How does a small protein hold on to a helical surface where oily side chains lie among arginines and lysines? It has to cover the nonpolar groups while leaving the charges with water or a partner. Our target is a periplasmic heavy metal sensor from a Candidatus Aminicenantes bacterium, and our binder is a two-helix minibinder of 80 residues. Every structure and binding effect here is computed rather than measured.

The target reads: MTRILELTDEQTAKIYPLVTRIEKEKMEINQRIRKEMREIRLILKNEEPDQSELKDKIDSIKKFRSLLRIKDEELENQLEKNLTLIQRAKYLMFAASFYRDLREKLERARMAGGRIRQKK

The starting binder reads: SLDELEDQLDDIEAEYIMVSLELFFLELEKKATKSKKKIKELSKKIDEARSKLDELEKMIQEVTAQIAEEEEKEEEEEEQ

Predicted complex (target, then binder):
């Protein structure tokens, strides 16, 4: 395992609420995208799907994806203000590993749920 | 309904992510501090966060199994 960020208490007090807030906002935006995707699936079940309605949903998803990018940029800007270049590099590496490991854990938990069904 | 179960899964996974972030920063704080009193306090919070993650992981498994059951039920109804 590589070295941990070596943040001061002041840096930690600023970064933790920032990362937490941005992640919560991104999760809310992603939930909206998933809702739009579910609605698109319903529209496509119709014998004559309303193309104007599909376009509106696709445009909404593009808007939400743009908002996600803005949140990523906000985080990067705030890290630049509060961390040294070396600390930012260490954060980038550790965060990439953190989110990959998190994604794998969530996937394993979902797959384990599928195995429960198969054993029944 | 399937929509309700998927929303429930989204909420549980969101909490899993938030607790995982809390754990990450608690571990950073523990490594940065030299106070034995604060290390002991942080270790307790870390243990609690890890226990919560285990609980949430089981909930993900349970809701995922329920989603699979609901999908199978709907599929059978469509075939009849």
């Amino acid at each position: 395992m590589t070295r941990i960020l070596e943040l001061t208490d002041e840096q930690t007090a600023k970064i933790y609420p920032l990362v937490t807030r941005i992640e919560k906002e991104k999760m809310e935006i992603n939930q909206r995208i998933r809702k739009e995707m579910r609605e698109i699936r319903l529209i496509l079940k119709n014998e004559e799907p309303d193309q104007s309605e599909l376009k509106d949903k696709i445009d909404s998803i593009k808007k939400f994806r743009s908002l996600l990018r803005i949140k990523d940029e906000e985080l990067e800007n705030q890290l630049e203000k509060n961390l040294t270049l070396i600390q930012r590099a260490k954060y980038l590496m550790f965060a990439a590993s953190f989110y990959r490991d998190l994604r794998e854990k969530l996937e394993r938990a979902r797959m384990a749920g599928g195995r429960i069904r198969q054993k029944k | 309904s399937l929509d309700e179960l998927e929303d429930q899964l989204d909420d549980i996974e969101a909490e899993y992510i938030m607790v995982s972030l809390e754990l990450f920063f608690l571990e950073l704080e523990k490594k940065a501090t030299k106070s034995k009193k604060k290390i002991k306090e942080l270790s307790k919070k870390i243990d609690e966060a890890r226990s919560k993650l285990d609980e949430l992981e089981k909930m993900i498994q349970e809701v995922t199994a329920q989603i699979a059951e609901e999908e199978e039920k709907e599929e059978e109804e469509e075939e009849q």

Each variant makes its replacements in the best design so far. We begin with Glu13 to Gln and Tyr16 to Phe, and the binder's predicted affinity is preserved. Gln13 trades a salt bridge to target Arg110 for a hydrogen bond and still rests on target Leu106. Phe16 keeps target Leu102 and Leu106 and adds Lys105. Neither the charge nor the hydroxyl seems essential, but ties are not carried forward.

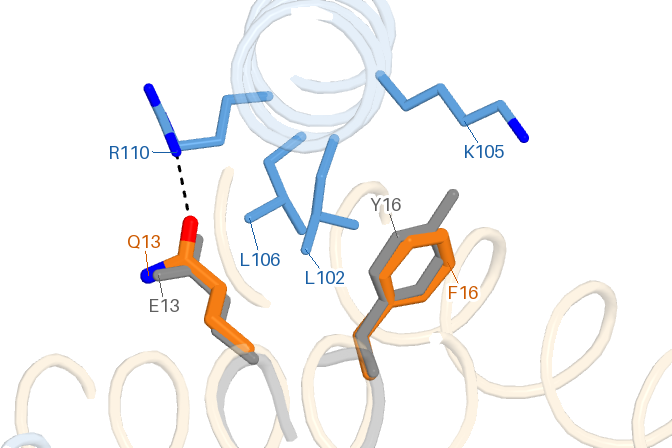
Tyr16 to Phe and Glu13 to Gln, old side chains gray and new ones orange, with target Leu102, Lys105, Leu106 and Arg110 in blue. The close-ups each come from a single predicted structure, whose polar contacts are dashed; the description keeps to bonds found in a majority of the models.

When we apply Asp11 to Asn and Tyr16 to Trp, binding is expected to weaken. Position 11 only grazes target Gln31 either way. Trp16 reaches the same residues that phenylalanine does, but neighboring binder Ile17 loses target Leu102, so the larger ring may crowd this patch.

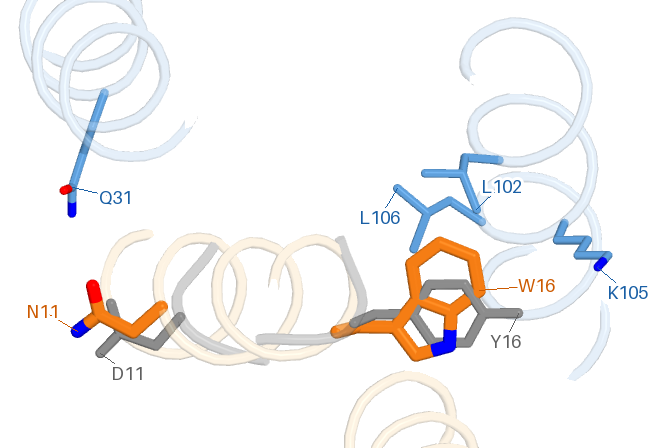
Tyr16 to Trp and Asp11 to Asn, with target Gln31, Leu102, Lys105 and Leu106.

For Glu6 to Met, Glu13 to Asp and Ser20 to Gln, predicted affinity is compromised. Position 6 stays marginal, and Gln20 settles against target Phe98 and Leu102. Asp13 keeps the salt bridge to target Arg110 but loses Leu106. Since glutamine keeps that contact, length may matter more than charge here.

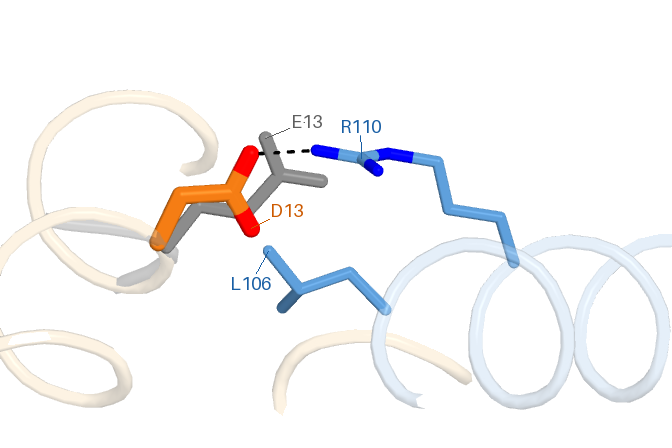
Glu13 to Asp, beside target Leu106 and Arg110.

Where we make Glu6 to Arg, Leu21 to His and Lys31 to Val, predicted affinity falls sharply. Binder Leu21 lies against target Val19, Glu23 and Phe98; histidine instead meets target Met27 and hydrogen-bonds to Tyr99. The binder shifts, and its Asp3 and Asp10 lose their salt bridges to target Arg38 and Arg34. A polar ring in a largely oily site is a plausible cause, though Arg6 may also repel those arginines.

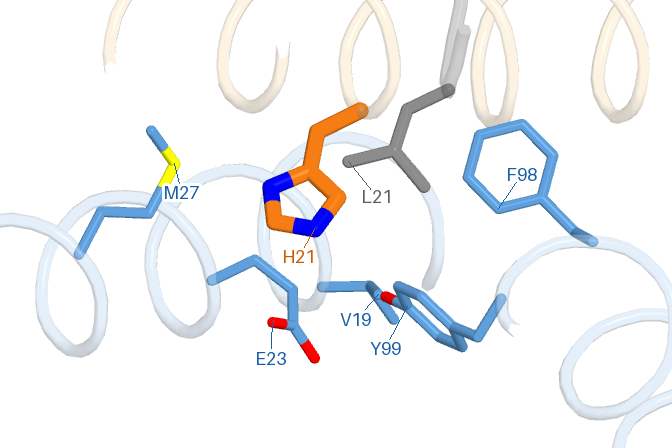
Leu21 to His, among target Val19, Glu23, Met27, Phe98 and Tyr99.

When we apply Glu6 to Val, Phe25 to Tyr and Leu28 to Phe, modelled binding weakens. Val6 changes little at the interface. Phe28 gains target Thr12, but Tyr25 loses target Ile15, and binder Leu21 loses target Val19. The added bulk may lift the helix off these nonpolar residues.

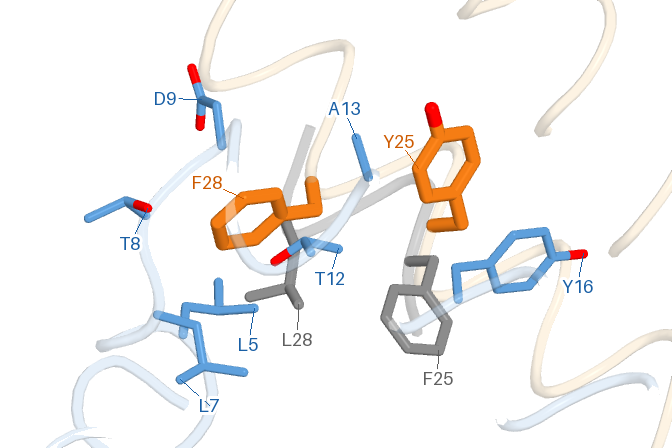
Phe25 to Tyr and Leu28 to Phe, near target Leu5, Thr12 and Tyr16.

For Asp7 to Glu, Glu13 to Gln and Tyr16 to Phe, computed affinity is unaltered. The latter two behave as before, while the longer acid at position 7 moves its salt bridge from target Arg38 to Lys35. Either positive partner seems to serve.

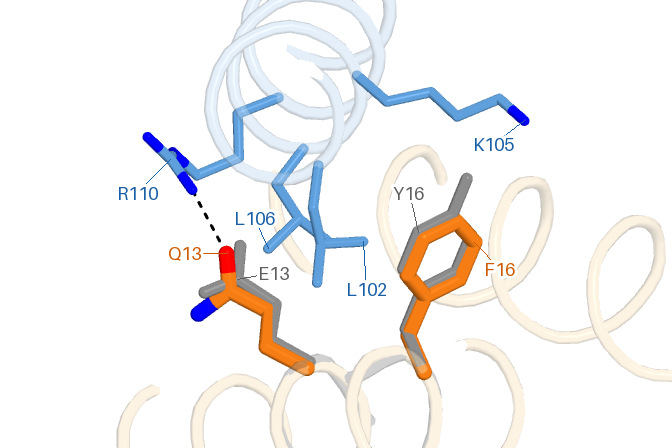
Tyr16 to Phe and Glu13 to Gln, against target Leu102, Lys105, Leu106 and Arg110.

Where we make Leu28 to Phe, Ala32 to Val and Ala68 to Lys, predicted affinity drops. Phe28 meets target Thr12 and Tyr16, Val32 finds no lasting partner, and Lys68 loses target Arg117, perhaps through charge repulsion. Salt bridges along the first helix also rearrange. Binder Leu21 again loses target Val19, which casts suspicion on the shared Phe28.

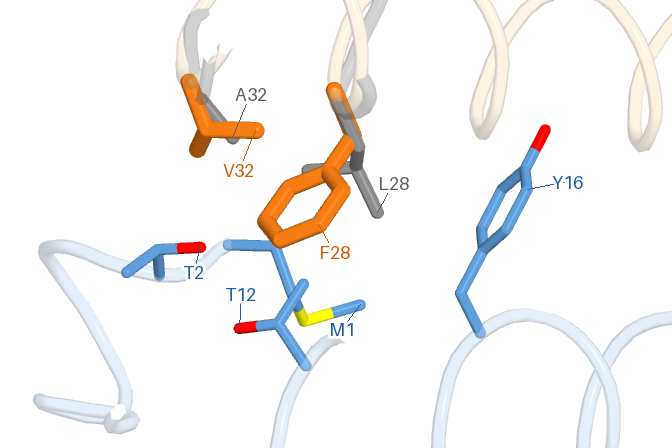
Leu28 to Phe and Ala32 to Val, the old binder overlaid on the new pose, with target Met1, Thr2, Thr12 and Tyr16.

When we apply Glu22 to Pro and Glu57 to Tyr, the hold on the target is expected to loosen. Tyr57 gains packing against target Lys105 and Ala109, but position 22 lets go of target Tyr16. Proline also lacks the backbone hydrogen that a helix uses for bonding, so it may unsettle the first helix.

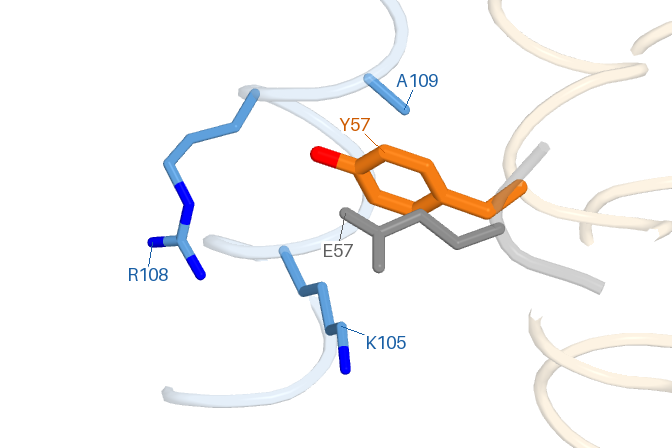
Glu57 to Tyr, beside target Lys105, Arg108 and Ala109.

For Gln8 to Arg and Ser20 to Ala, predicted affinity is about the same. Position 8 has no stable target partner in either form. Ala20 sits more closely against target Leu102 than serine does, apparently too small a gain to matter.

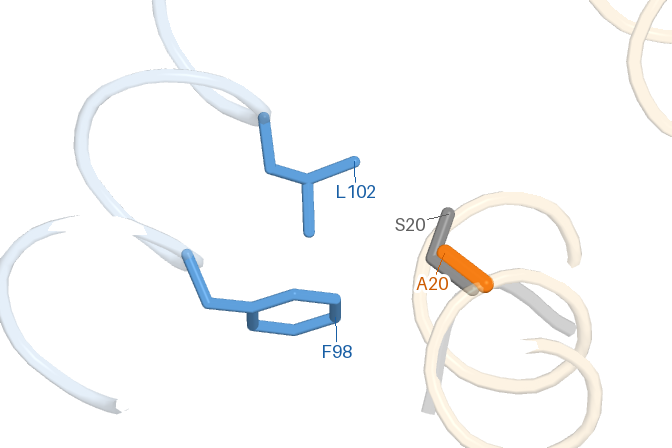
Ser20 to Ala, with target Phe98 and Leu102.

Where we make Ile17 to Thr, Gln61 to Lys and Ala65 to Asp, computed affinity holds. Thr17 keeps target Met27 and Leu102 and exchanges Leu106 for Glu23; branched like isoleucine, it may fit similarly. Lys61 loses target Ala109, while position 65 moves from target Ile116 to Gly113 and Arg117. Gains and losses may cancel.

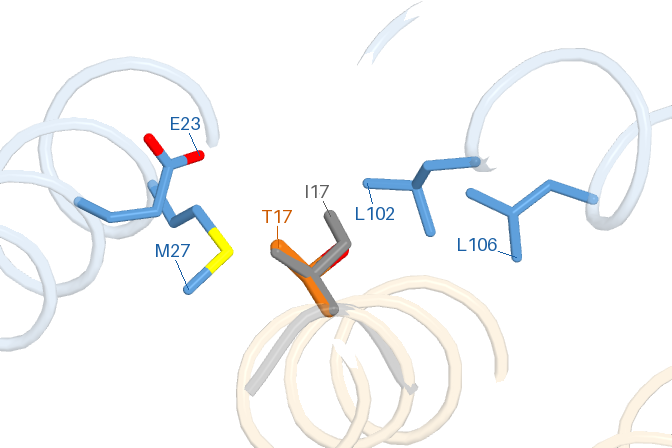
Ile17 to Thr, among target Glu23, Met27, Leu102 and Leu106.

When we apply Phe24 to Met and Gln61 to Met, binding is predicted to persist unchanged. Met24 keeps target Phe94 and swaps Leu5 for Phe98, while Met61 retains target Ala109 and Ala112. Position 24 seems not to need a ring.

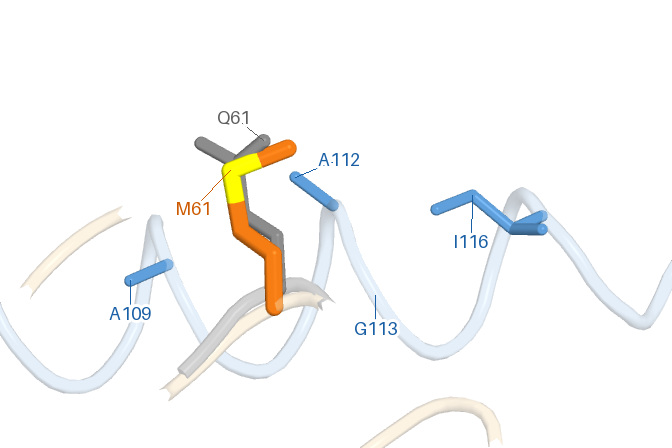
Gln61 to Met, near target Ala109, Ala112, Gly113 and Ile116.

For Tyr16 to Met and Glu57 to Arg, predicted affinity is severely compromised. Met16 loses target Leu102, and binder Ile17 loses target Leu106, suggesting that a flexible chain covers these leucines less well than a flat ring. Arg57 only brushes target Ala109, though its charge near a positive surface could contribute.

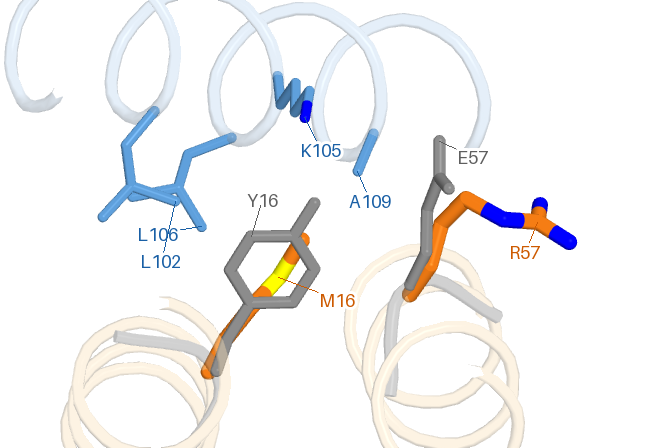
Tyr16 to Met and Glu57 to Arg, with target Leu102, Lys105, Leu106 and Ala109.

Where we make Leu28 to Ala and Lys31 to Arg, modelled affinity is preserved. Position 28 gives up only a faint touch on target Leu5, and position 31 remains unengaged. Shrinking residue 28 seems easier to accommodate than enlarging it.

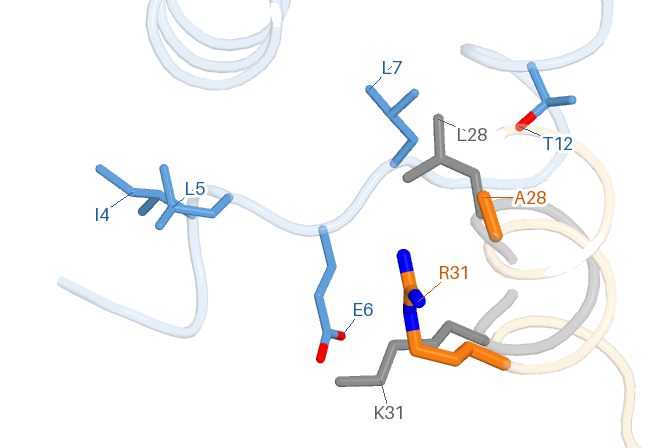
Leu28 to Ala and Lys31 to Arg, near target Ile4, Leu5, Leu7 and Thr12.

When we apply Glu6 to Tyr and Thr64 to Ser, binding is predicted to strengthen. Tyr6 lies against target Arg38, which glutamate, methionine and valine hardly reach. Ser64 keeps target Arg110 but loses Gly113, and binder Asp10 and Ser20 gain target Gln31 and Leu102, respectively. Aromatic rings pair well with arginine's flat charged group, a likely explanation, although we cannot separate the replacements. Both are carried forward.

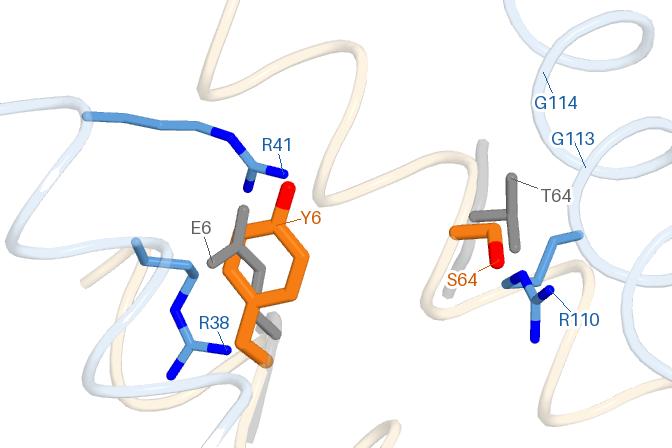
Thr64 to Ser and Glu6 to Tyr, with target Arg38, Arg41, Arg110 and Gly113.

For Ile17 to Met, Glu27 to Thr and Ala65 to Asn, predicted affinity is reduced against this new baseline. Thr27 stays out of contact, and Asn65 meets target Gly113. Met17 gains target Tyr99 but loses Glu23 and Leu106, while binder Ser20 loses target Leu102. The tolerated threonine also loses target Leu106, so branching near the backbone may be what position 17 prefers.

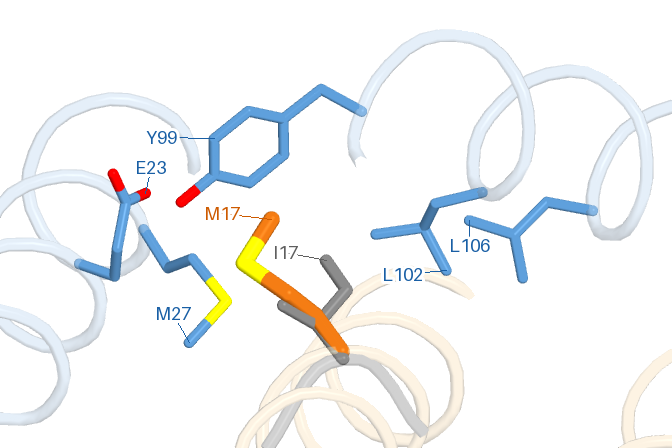
Ile17 to Met, among target Glu23, Met27, Tyr99, Leu102 and Leu106.

Where we make Ala14 to Asn, Leu21 to Ile and Phe24 to Ala, predicted affinity climbs. Asn14 stays on target Met27. Ile21 retains target Val19, Glu23 and Phe98 and adds Tyr16. Ala24 gives up target Met1 and Leu5, keeps Phe94 and gains Phe98. Although binder Ser20 loses target Leu102, the reshaped face may sit more snugly against the target's aromatic rings. All three go forward and share the credit.

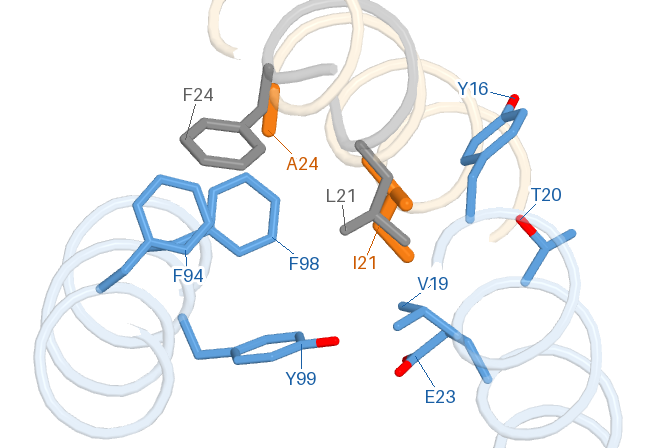
Leu21 to Ile and Phe24 to Ala, with target Tyr16, Val19, Glu23, Phe94 and Phe98.

When we apply Met18 to Leu, Ser20 to Ala and Gln61 to Ile, binding is expected to stay level. Leu18 loses target Thr20, binder Glu22 gains target Tyr16, and positions 20 and 61 keep their partners. This looks like an even exchange, and we leave it behind.

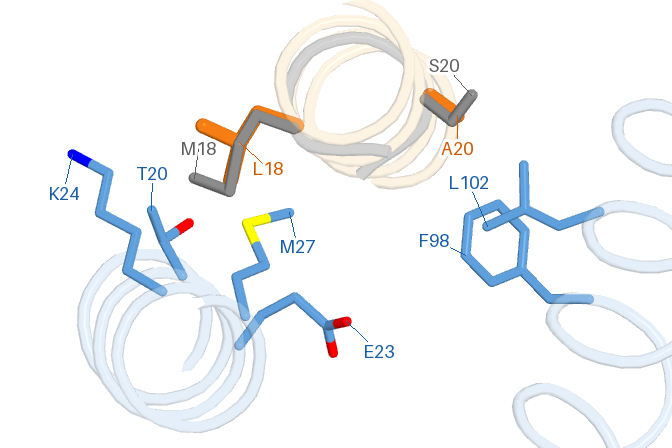
Met18 to Leu and Ser20 to Ala, near target Thr20, Lys24, Met27 and Phe98.

The best design overall therefore carries Glu6 to Tyr, Ala14 to Asn, Leu21 to Ile, Phe24 to Ala and Thr64 to Ser. It is predicted to bind better than the start, through a confidently modelled interface.

Its sequence reads: SLDELYDQLDDIENEYIMVSIELAFLELEKKATKSKKKIKELSKKIDEARSKLDELEKMIQEVSAQIAEEEEKEEEEEEQ

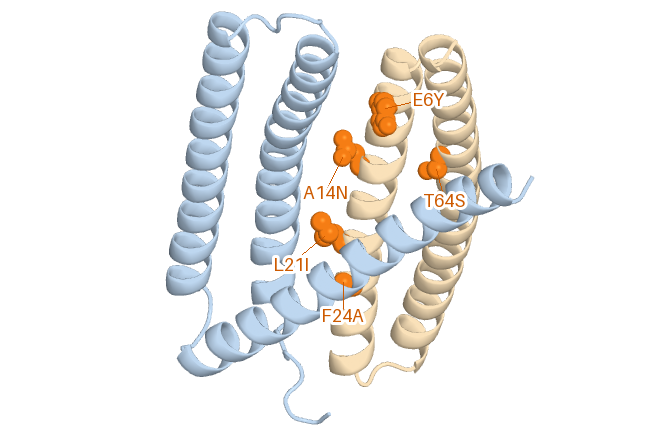
The whole final complex, target pale blue and binder pale orange, with side chains that differ from the start as orange spheres.

So what does this target want? The predictions favor a largely nonpolar face on the binder's first helix. That means tyrosine or phenylalanine at 16 over target Leu102 and Leu106, isoleucine or threonine at 17, isoleucine at 21 alongside a small residue at 24, and phenylalanine at 25 against target Ile15.

Around that core, they favor acids at binder positions 3, 7 and 10 for target Arg38 and Arg34, tyrosine at 6 against target Arg38, and a polar side chain at 13 long enough to reach both target Leu106 and Arg110. The binder's second helix adds support through Ile60, Gln61 and Ser64.

They disfavor variants with histidine at 21, methionine or tryptophan at 16, methionine at 17, aspartate at 13, proline at 22, or phenylalanine at 28. Because the replacements always come in groups, each of these preferences remains an inference.